The target is an mRNA interferase from Campylobacterota.

Target sequence: MHFNIYWANLSPVVGREQAGHRPVLVISNDIENQMDIVTVIPVTSRKTGRKVYPNEVLFTLNGKEAILLCHQVRTISKQRLDKKISLLDPKLQQKVIDVLCMRFM

Starting minibinder, 93 residues: SREERRRRLARRLFEYLESIVEELDDETGRRLFREARSGKREAWQKLFRFLMRRAQERGNREIFLGVLTFYLIIVASPSLFFEALREYLEENS

Structure prediction before any mutation:
């Protein structure tokens, strides 16, 4: 599960967080994932003209450009995870950790 | 049972935290870990920030990320974290 991308059902929470069925990257490790919750980074598609900010990571998902919204890292119920899509490329895994370092340090 | 599952999970989680403190092998980290067992949220947040900084300084991305996810649990779901802590401490009393 660690550093794999899954389909997830992101129900609306109070406010303006992203909702609906969309890909997420699981960043919590296998020990932590034995809890009923997982820590994830939401994915959005990169539309024409969409700028990629320093708190984001550009990658390719199923042949299309996509963006990891690292600033929207959050915990969700493990029950919200659906099918596994793919493992994030190891070089991008390191980049995700570096972006998270900048945010939380 | 549900209660037994929670106890086993709490044990695994806090043994994992202990292994992180041991791997970093830092006297300040060990001291903060002992102090955090008092159960105060601020003490755990202080410990987690210290461990993240130490892991970053040593280039240990896996430990950094592991501690970050604990930090996010305590920020987002503090009752879940402290229920697990209480069960862990009761097992060792």
């Amino acid at each position: 599960m660690h550093f794999n991308i899954y389909w997830a059902n992101l129900s609306p929470v109070v406010g303006r967080e992203q909702a609906g069925h969309r890909p997420v990257l699981v960043i919590s490790n296998d020990i932590e994932n034995q809890m009923d919750i997982v820590t994830v980074i939401p994915v959005t598609s990169r539309k024409t003209g969409r700028k990629v900010y320093p708190n984001e990571v550009l990658f390719t998902l199923n042949g299309k450009e996509a963006i990891l919204l690292c600033h929207q890292v959050r915990t969700i119920s493990k029950q919200r995870l659906d099918k596994k899509i793919s493992l994030l490329d190891p070089k991008l895994q390191q980049k995700v950790i570096d972006v998270l370092c900048m945010r939380f340090m | 049972s549900r209660e037994e599952r929670r106890r086993r999970l709490a044990r695994r989680l806090f043994e994992y935290l202990e292994s992180i403190v041991e791997e970093l092998d830092d006297e300040t980290g060990r001291r903060l870990f002992r102090e955090a067992r008092s159960g105060k949220r601020e003490a755990w947040q202080k410990l987690f920030r210290f461990l993240m900084r130490r892991a970053q300084e040593r280039g240990n991305r896996e430990i950094f990320l592991g501690v970050l996810t604990f930090y996010l649990i305590i920020v987002a779901s503090p009752s879940l974290f402290f229920e697990a802590l209480r069960e862990y401490l009761e097992e060792n009393s």

All structures and outcomes here are computed rather than measured, with each design judged at its predicted interface.

Is R61V+L68V+F70H predicted to let the binder engage the target more strongly? No, far less strongly than the parent sequence, meaning the best design so far. In binder helix 4, R61 lies against target I97 and forms a salt bridge with D98, L68 meets target L100 and F104, and F70 touches target E32. The mutant cannot be placed reliably, so its contacts are unknown. Valine may be too short to replace L68, but any of the replacements could be responsible.

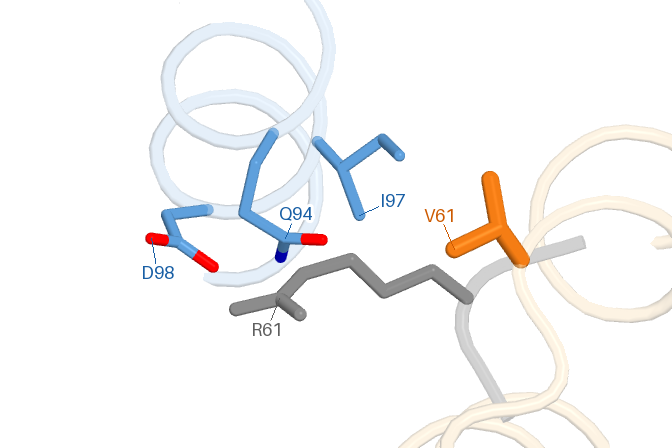
R61V beside target Q94, I97 and D98, with the old side chain gray, the new one orange and target residues blue. Throughout, dashed lines are the polar contacts of just the one model drawn; some don't hold up in repeat predictions, and the text doesn't count them.

Does R53Y+A76V+L80M undermine the parent sequence's modelled binding? Yes, severely. Binder R53, in helix 3, rests on target M105, while A76 in helix 4 grazes target T75 and L80 in helix 5 meets target I37. The new side chains differ in bulk or shape and might fit poorly, but with no dependable model of the complex the cause stays open.

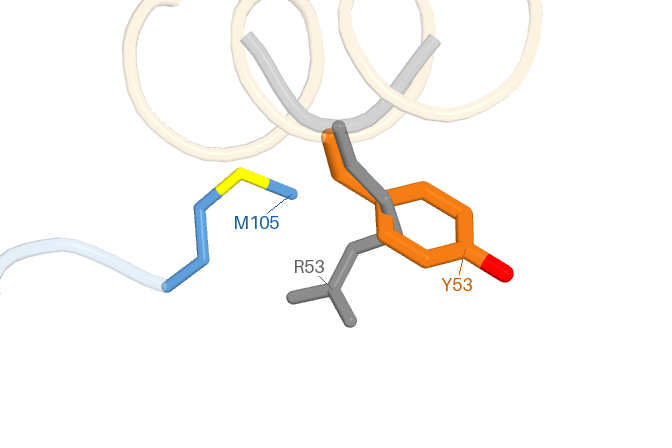
R53Y beside target M105.

Which way does predicted affinity move with L65K+G66M+L72E? Sharply downward. In binder helix 4, L65 sits against target F3, I27 and I97, and L72 against target V73 and F104. Burying charges on such nonpolar surfaces is probably costly, and methionine adds bulk where binder G66 skims target N29 and E32. These are inferences from the old contacts, since the mutant's position is uncertain.

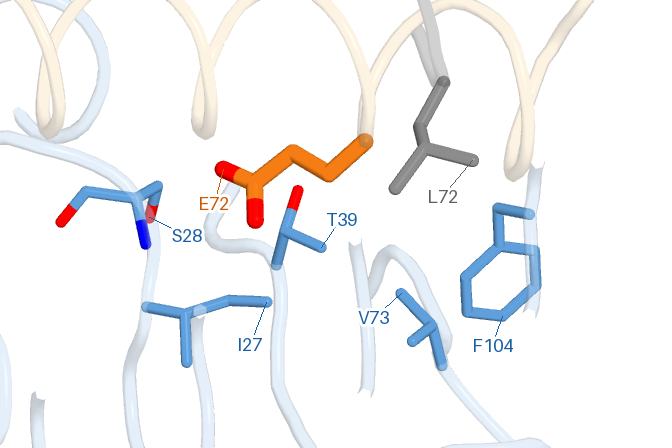
L72E with target T39, V73 and F104.

How is the F64Y+F70Y+L80F mutant expected to bind compared with the parent sequence? Much more weakly. Binder F64 lies among target L100, C101 and M105, where a tyrosine hydroxyl might lack a partner. Binder F70 also gains a hydroxyl, near target E32, and L80 becomes a ring beside target I37. The replacements look conservative, yet no trustworthy arrangement emerges to show which one matters.

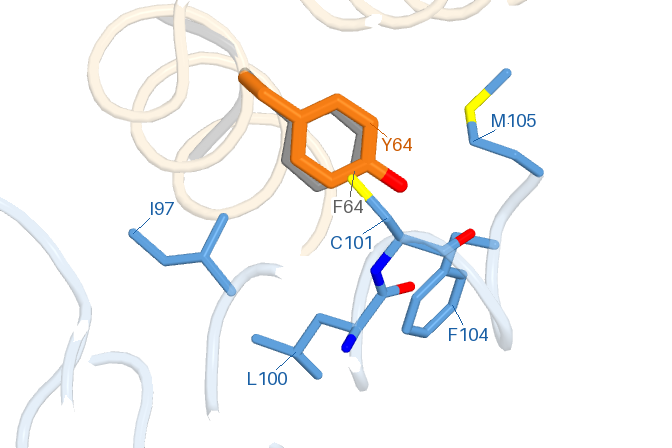
F64Y, with the mutant laid onto the parent sequence's pose, among target L100, C101, F104 and M105.

Will R12Y+L13E+L65Y strengthen the modelled binding? No, it weakens it greatly. In binder helix 1, R12 hydrogen-bonds to target Q34 and L13 leans on target M35. Glutamate would bring a charge to that methionine, and tyrosine may crowd the site binder L65 occupies by target F3, I27 and I97. The predicted complex is too uncertain to confirm either idea.

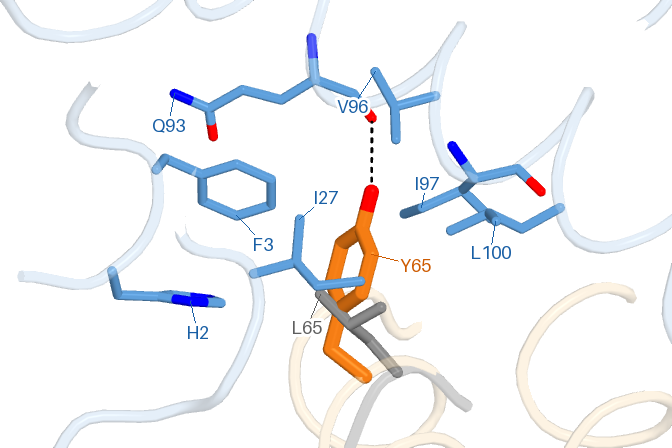
L65Y among target F3, I27, I97 and L100.

Is R5F+R61F+L80T predicted to undermine what the parent sequence does well? Yes, badly. Binder F5 reaches target I37, where R5 had no steady partner, but T80 gives up leucine's contact with that same residue. Binder F61 lies on target Q94 and I97 without the D98 salt bridge. Elsewhere, binder L9, L13 and L65 let go of target Q34, M35 and I97 respectively. These losses may outweigh the new aromatic contacts and the gains at binder R12 and T69.

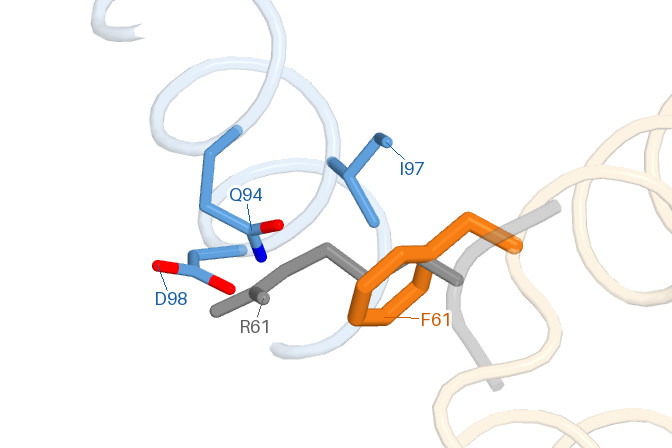
R61F with target Q94, I97 and D98.

In which direction does L9N+G66T+I73Y move the computed affinity? Upward, and this mutant becomes the parent sequence. Binder L9 touched target Q34 and M35; N9 stays against M35 and hydrogen-bonds to its backbone. Binder T66 reaches target I31, which glycine did not, and Y73 keeps isoleucine's partners, target M35 and I37.

Binder R8 also gains a salt bridge to target D36, and T69 a hydrogen bond to target T39. Binder R61 trades target D98 for a hydrogen bond to Q93, while binder Y16 loses its bond to target N29. A better polar fit around target M35 may explain the gain, though no replacement is tested alone.

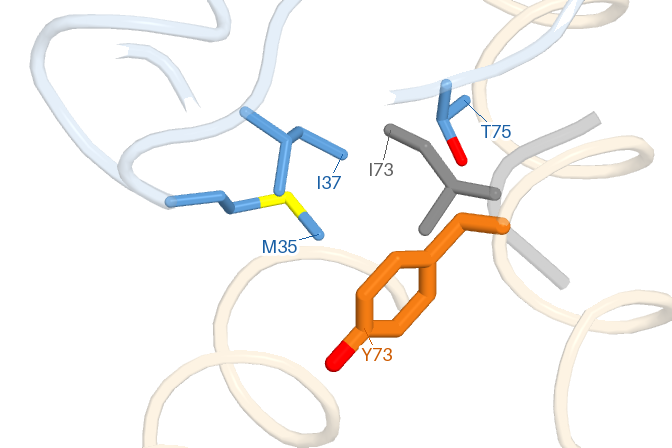
I73Y beside target M35, I37 and T75.

How does the modelled binding of Y16H+T69Q+L72A compare with that of the parent sequence? It is far weaker. Binder Y16 lies on target I31, T69 hydrogen-bonds to target T39, and L72 covers target V73 and F104. Glutamine may be too long for threonine's place, while histidine and alanine offer less nonpolar surface. No reliable placement is available to check this.

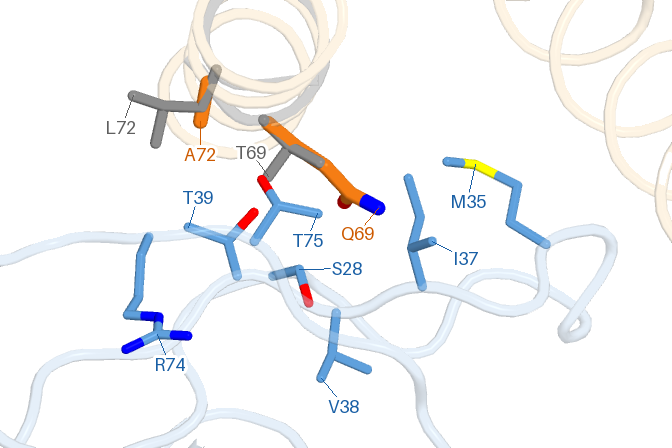
T69Q+L72A near target S28, T39, R74 and T75.

Should L68T let the binder hold the target more strongly? No, predicted binding is much weaker. Binder L68 spans target L100 and F104, whereas threonine reaches only F104, and binder L13 also slips off target M35. This lone replacement shows that position 68 matters, probably because a short, polar side chain leaves the hydrophobic face of the target helix poorly covered.

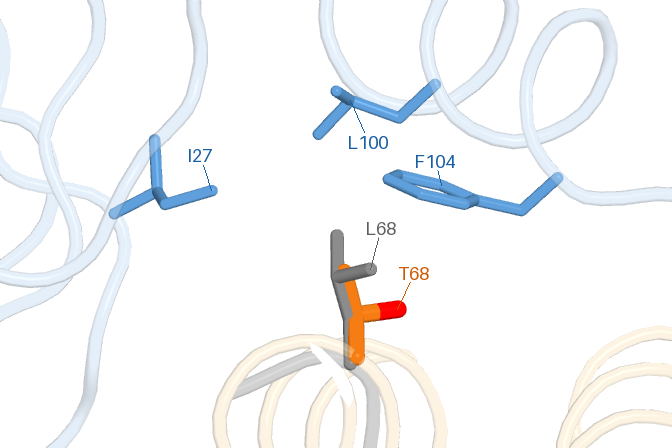
L68T with target I27, L100 and F104.

Does R12I undermine the parent sequence's predicted grip? No, it builds on it, and the replacement is carried forward. Binder R12, in helix 1, lies against target Q34 and M35. Isoleucine keeps both and adds target I31. A compact, branched hydrocarbon seems to suit the nonpolar side chains of this target helix better than a long, charged residue does.

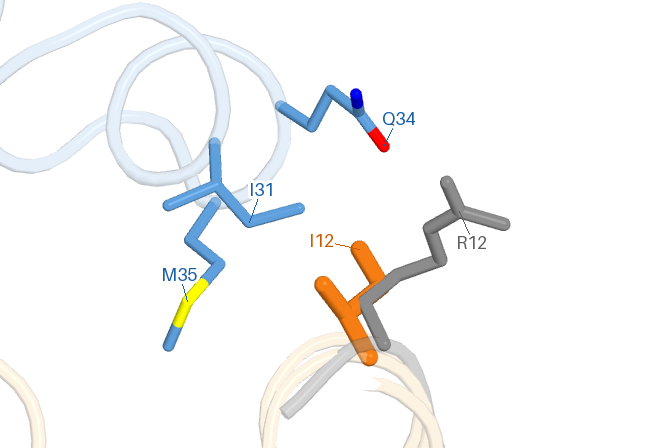
R12I against target I31, Q34 and M35.

Where does the expected affinity go with M52A+L72V+E90L? Steeply down. In binder helix 3, M52 rests on target F104, but alanine only brushes target M105. Binder V72 also leaves target F104, settling on T39, V73 and R74, while binder position 90 has no steady contact before or after. Binder N9 loses its backbone hydrogen bond, and Q56 and F64 lose target C101 and L100 respectively. Uncovering the target's last helix is a plausible cause, though the replacements cannot be separated here.

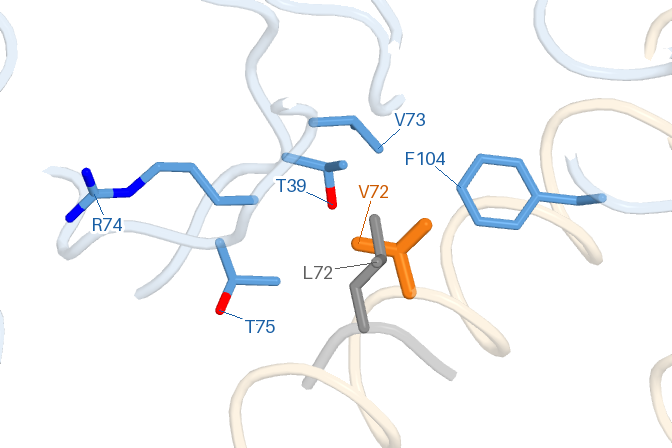
L72V among target T39, V73, R74 and F104.

How is the I12P mutant predicted to bind relative to the parent sequence? Far more weakly. Binder I12 covers target I31, Q34 and M35, whereas proline scarcely reaches Q34. Proline also lacks the backbone NH that a helix needs, so it may distort helix 1. That would fit the loss of the nearby links from binder R8 to target D36 and from binder N9 to target M35.

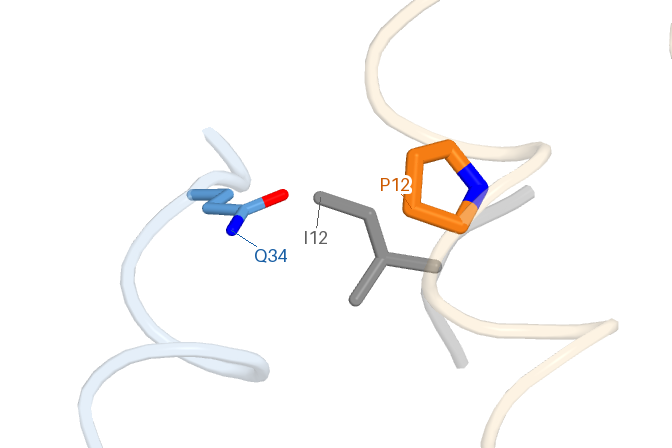
I12P near target Q34, with the old binder laid onto the new pose.

Will Y16R+E18A+L72V let the binder engage the target more strongly in the model? Yes, and the mutant takes over as the parent sequence. Binder R16 keeps tyrosine's contact with target I31, and position 18 has no steady partner either way. Binder V72 retains target V73 and exchanges F104 for R74. Binder T69 gains target I27 and S28 but loses its hydrogen bond to T39, while binder L65 and T66 lose target I27 and I31 respectively.

These mixed changes do not clearly explain the gain. They do show that L72V can be tolerated, perhaps because binder M52 is present this time to cover target F104.

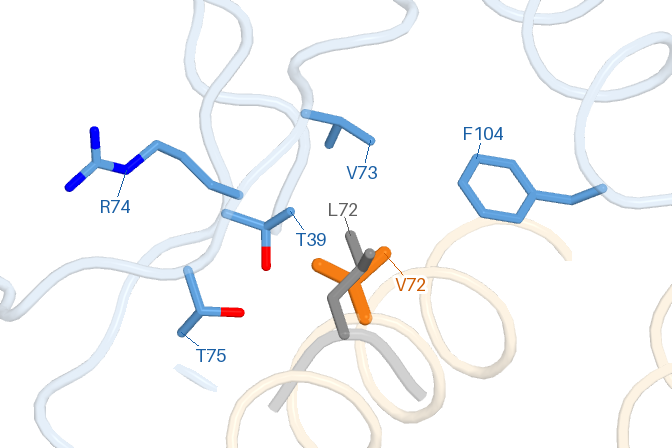
L72V with target V73, R74, T75 and F104.

Does A43G+R53K+Q56N erode the parent sequence's computed binding? Yes, heavily. All lie in binder helix 3. Lysine only skims target M105, on which arginine rested, while asparagine keeps glutamine's contacts with target C101 and M105. Binder N9 loses its backbone hydrogen bond, and T69 leaves target I27. The local changes seem modest for such a drop; glycine at binder position 43, which has no steady target contact, may loosen the helix.

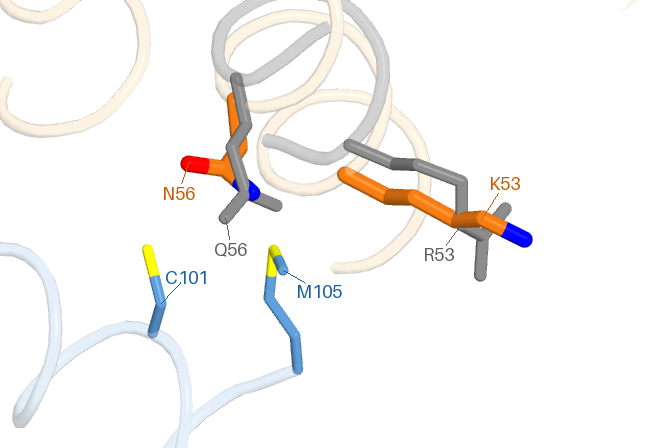
R53K+Q56N beside target C101 and M105.

Which way does R8E+L13N+L68Y shift the predicted affinity? Far downward. Binder R8 pairs with target D36, which glutamate would tend to repel. Binder L13 hardly meets target M35, though asparagine could weaken its helix, and tyrosine may be too large for the place of binder L68 on target L100 and F104. The mutant has no credible docked position, so these explanations are tentative.

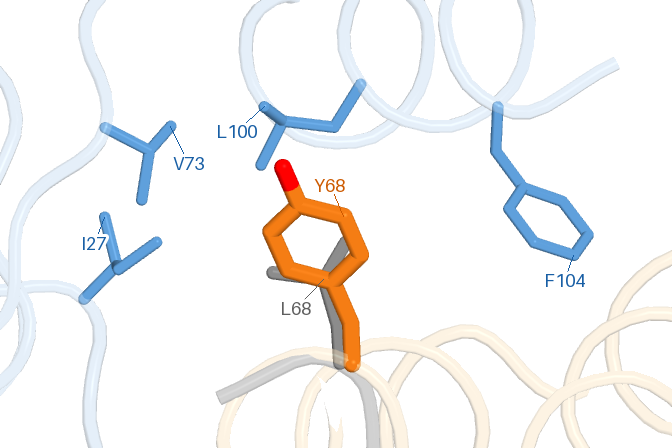
L68Y among target I27, V73, L100 and F104.

How does R8Y+M52N+Y73E compare with the parent sequence in modelled binding? It is much weaker. Binder Y8 forfeits the salt bridge to target D36 and merely grazes Q34. Binder N52 hardly reaches target F104, where methionine covered both F104 and M105. Binder E73 keeps target I37 and hydrogen-bonds to T75, but leaves M35. The new polar contact apparently cannot repay the lost charge pair and nonpolar cover, especially as binder Q56 and F64 also release target M105.

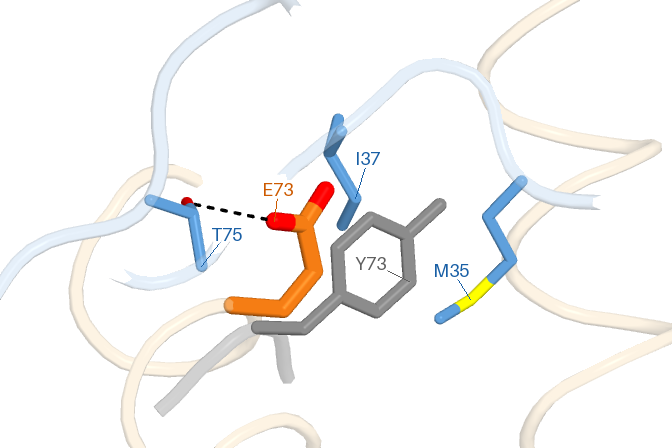
Y73E with target M35, I37 and T75.

Is M52A+L65Y+V72P expected to tighten binding? No, to weaken it greatly. Alanine removes the reach of binder M52 toward target F104 and M105. Tyrosine enlarges binder L65 beside target F3 and I97, and proline may disturb binder helix 4 where V72 meets target V73 and R74. Each is a plausible liability, but the mutant's placement is too doubtful to reveal new contacts.

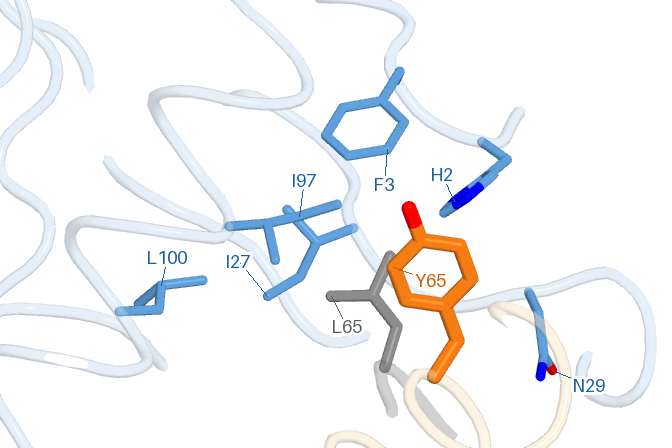
L65Y near target F3, I27, I97 and L100.

Does L65Q undermine the parent sequence's predicted hold on the target? Yes, by a wide margin. Binder L65 touches target F3 and I97, and glutamine keeps only I97. Binder N9 loses its backbone hydrogen bond, and M52 and Q56 lose target F104 and M105 respectively, despite new contacts from binder R5, F70 and V72. A polar amide seems ill suited to this hydrophobic site, consistent with the poor showing of the mutants carrying lysine or tyrosine here.

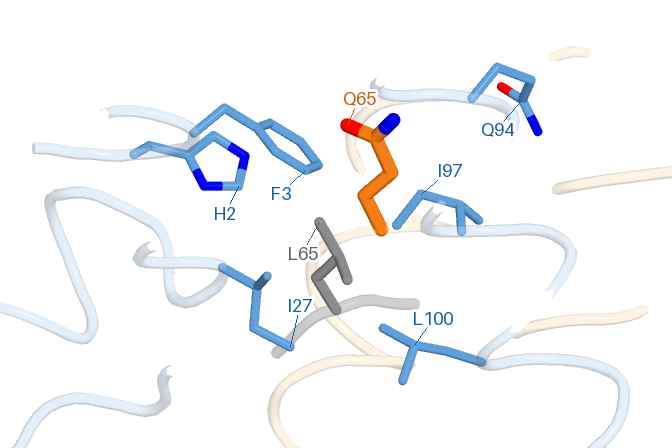
L65Q among target F3, I27, I97 and L100.

In which direction does the computed affinity move with R53K+E62D+R86K? It stays about level, and the parent sequence is kept. Binder K53 rests on target M105 as arginine did, and D62 hydrogen-bonds to target N29, which glutamate only brushed. Binder position 86 has no steady contact in either form. Every charge is preserved, and the added bond brings no evident net benefit. Since lysine is tolerated here, the drop with A43G+R53K+Q56N more likely involves its companions.

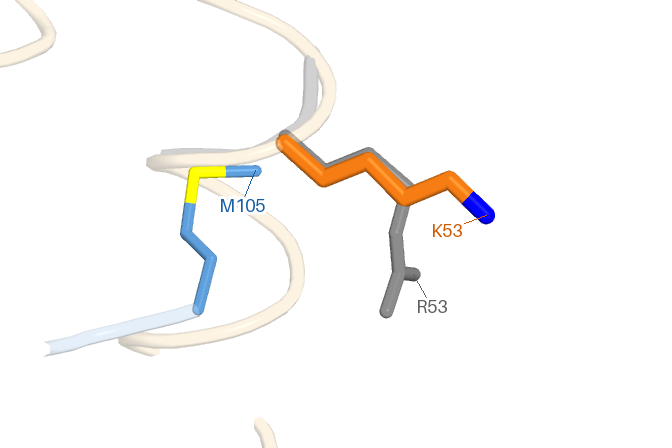
R53K beside target M105.

The best design overall carries L9N+R12I+Y16R+E18A+G66T+L72V+I73Y and is predicted to bind far better than the starting design, with a confidently modelled interface.

Final sequence: SREERRRRNARILFERLASIVEELDDETGRRLFREARSGKREAWQKLFRFLMRRAQERGNREIFLTVLTFYVYIVASPSLFFEALREYLEENS

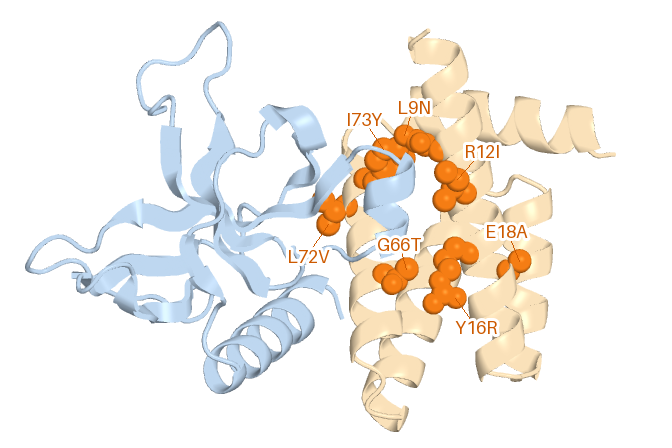
The whole final complex, with the target pale blue, the binder pale orange and side chains that differ from the start as orange spheres.

The predictions favor a binder whose helix 4 lays nonpolar side chains across the target's hydrophobic surface. The clearest cases are leucine at 65, against target F3 and I97, and leucine at 68, against target L100 and F104. Binder M52, F64 and Y71 extend that cover over the target's last helix and terminal M105, flanked by binder R53, Q56 and R61. Small hydroxyl side chains appear to fit the nearby polar residues, with binder T66 bonding to target N29 and binder T69 to target E32. Valine serves at binder position 72 when M52 is present, and tyrosine at 73 covers target M35 and I37.

On binder helix 1, the predictions favor isoleucine at 12 against target I31, Q34 and M35. They also support arginine at 8 facing target D36 and asparagine at 9 bonding to the target M35 backbone, although that evidence comes from combined replacements. They most directly disfavor polar side chains at binder positions 65 and 68 and proline at 12. With less certainty, they also argue against shortening M52, placing tyrosine at 64, 65 or 68, and putting charges against the target's hydrophobic patches.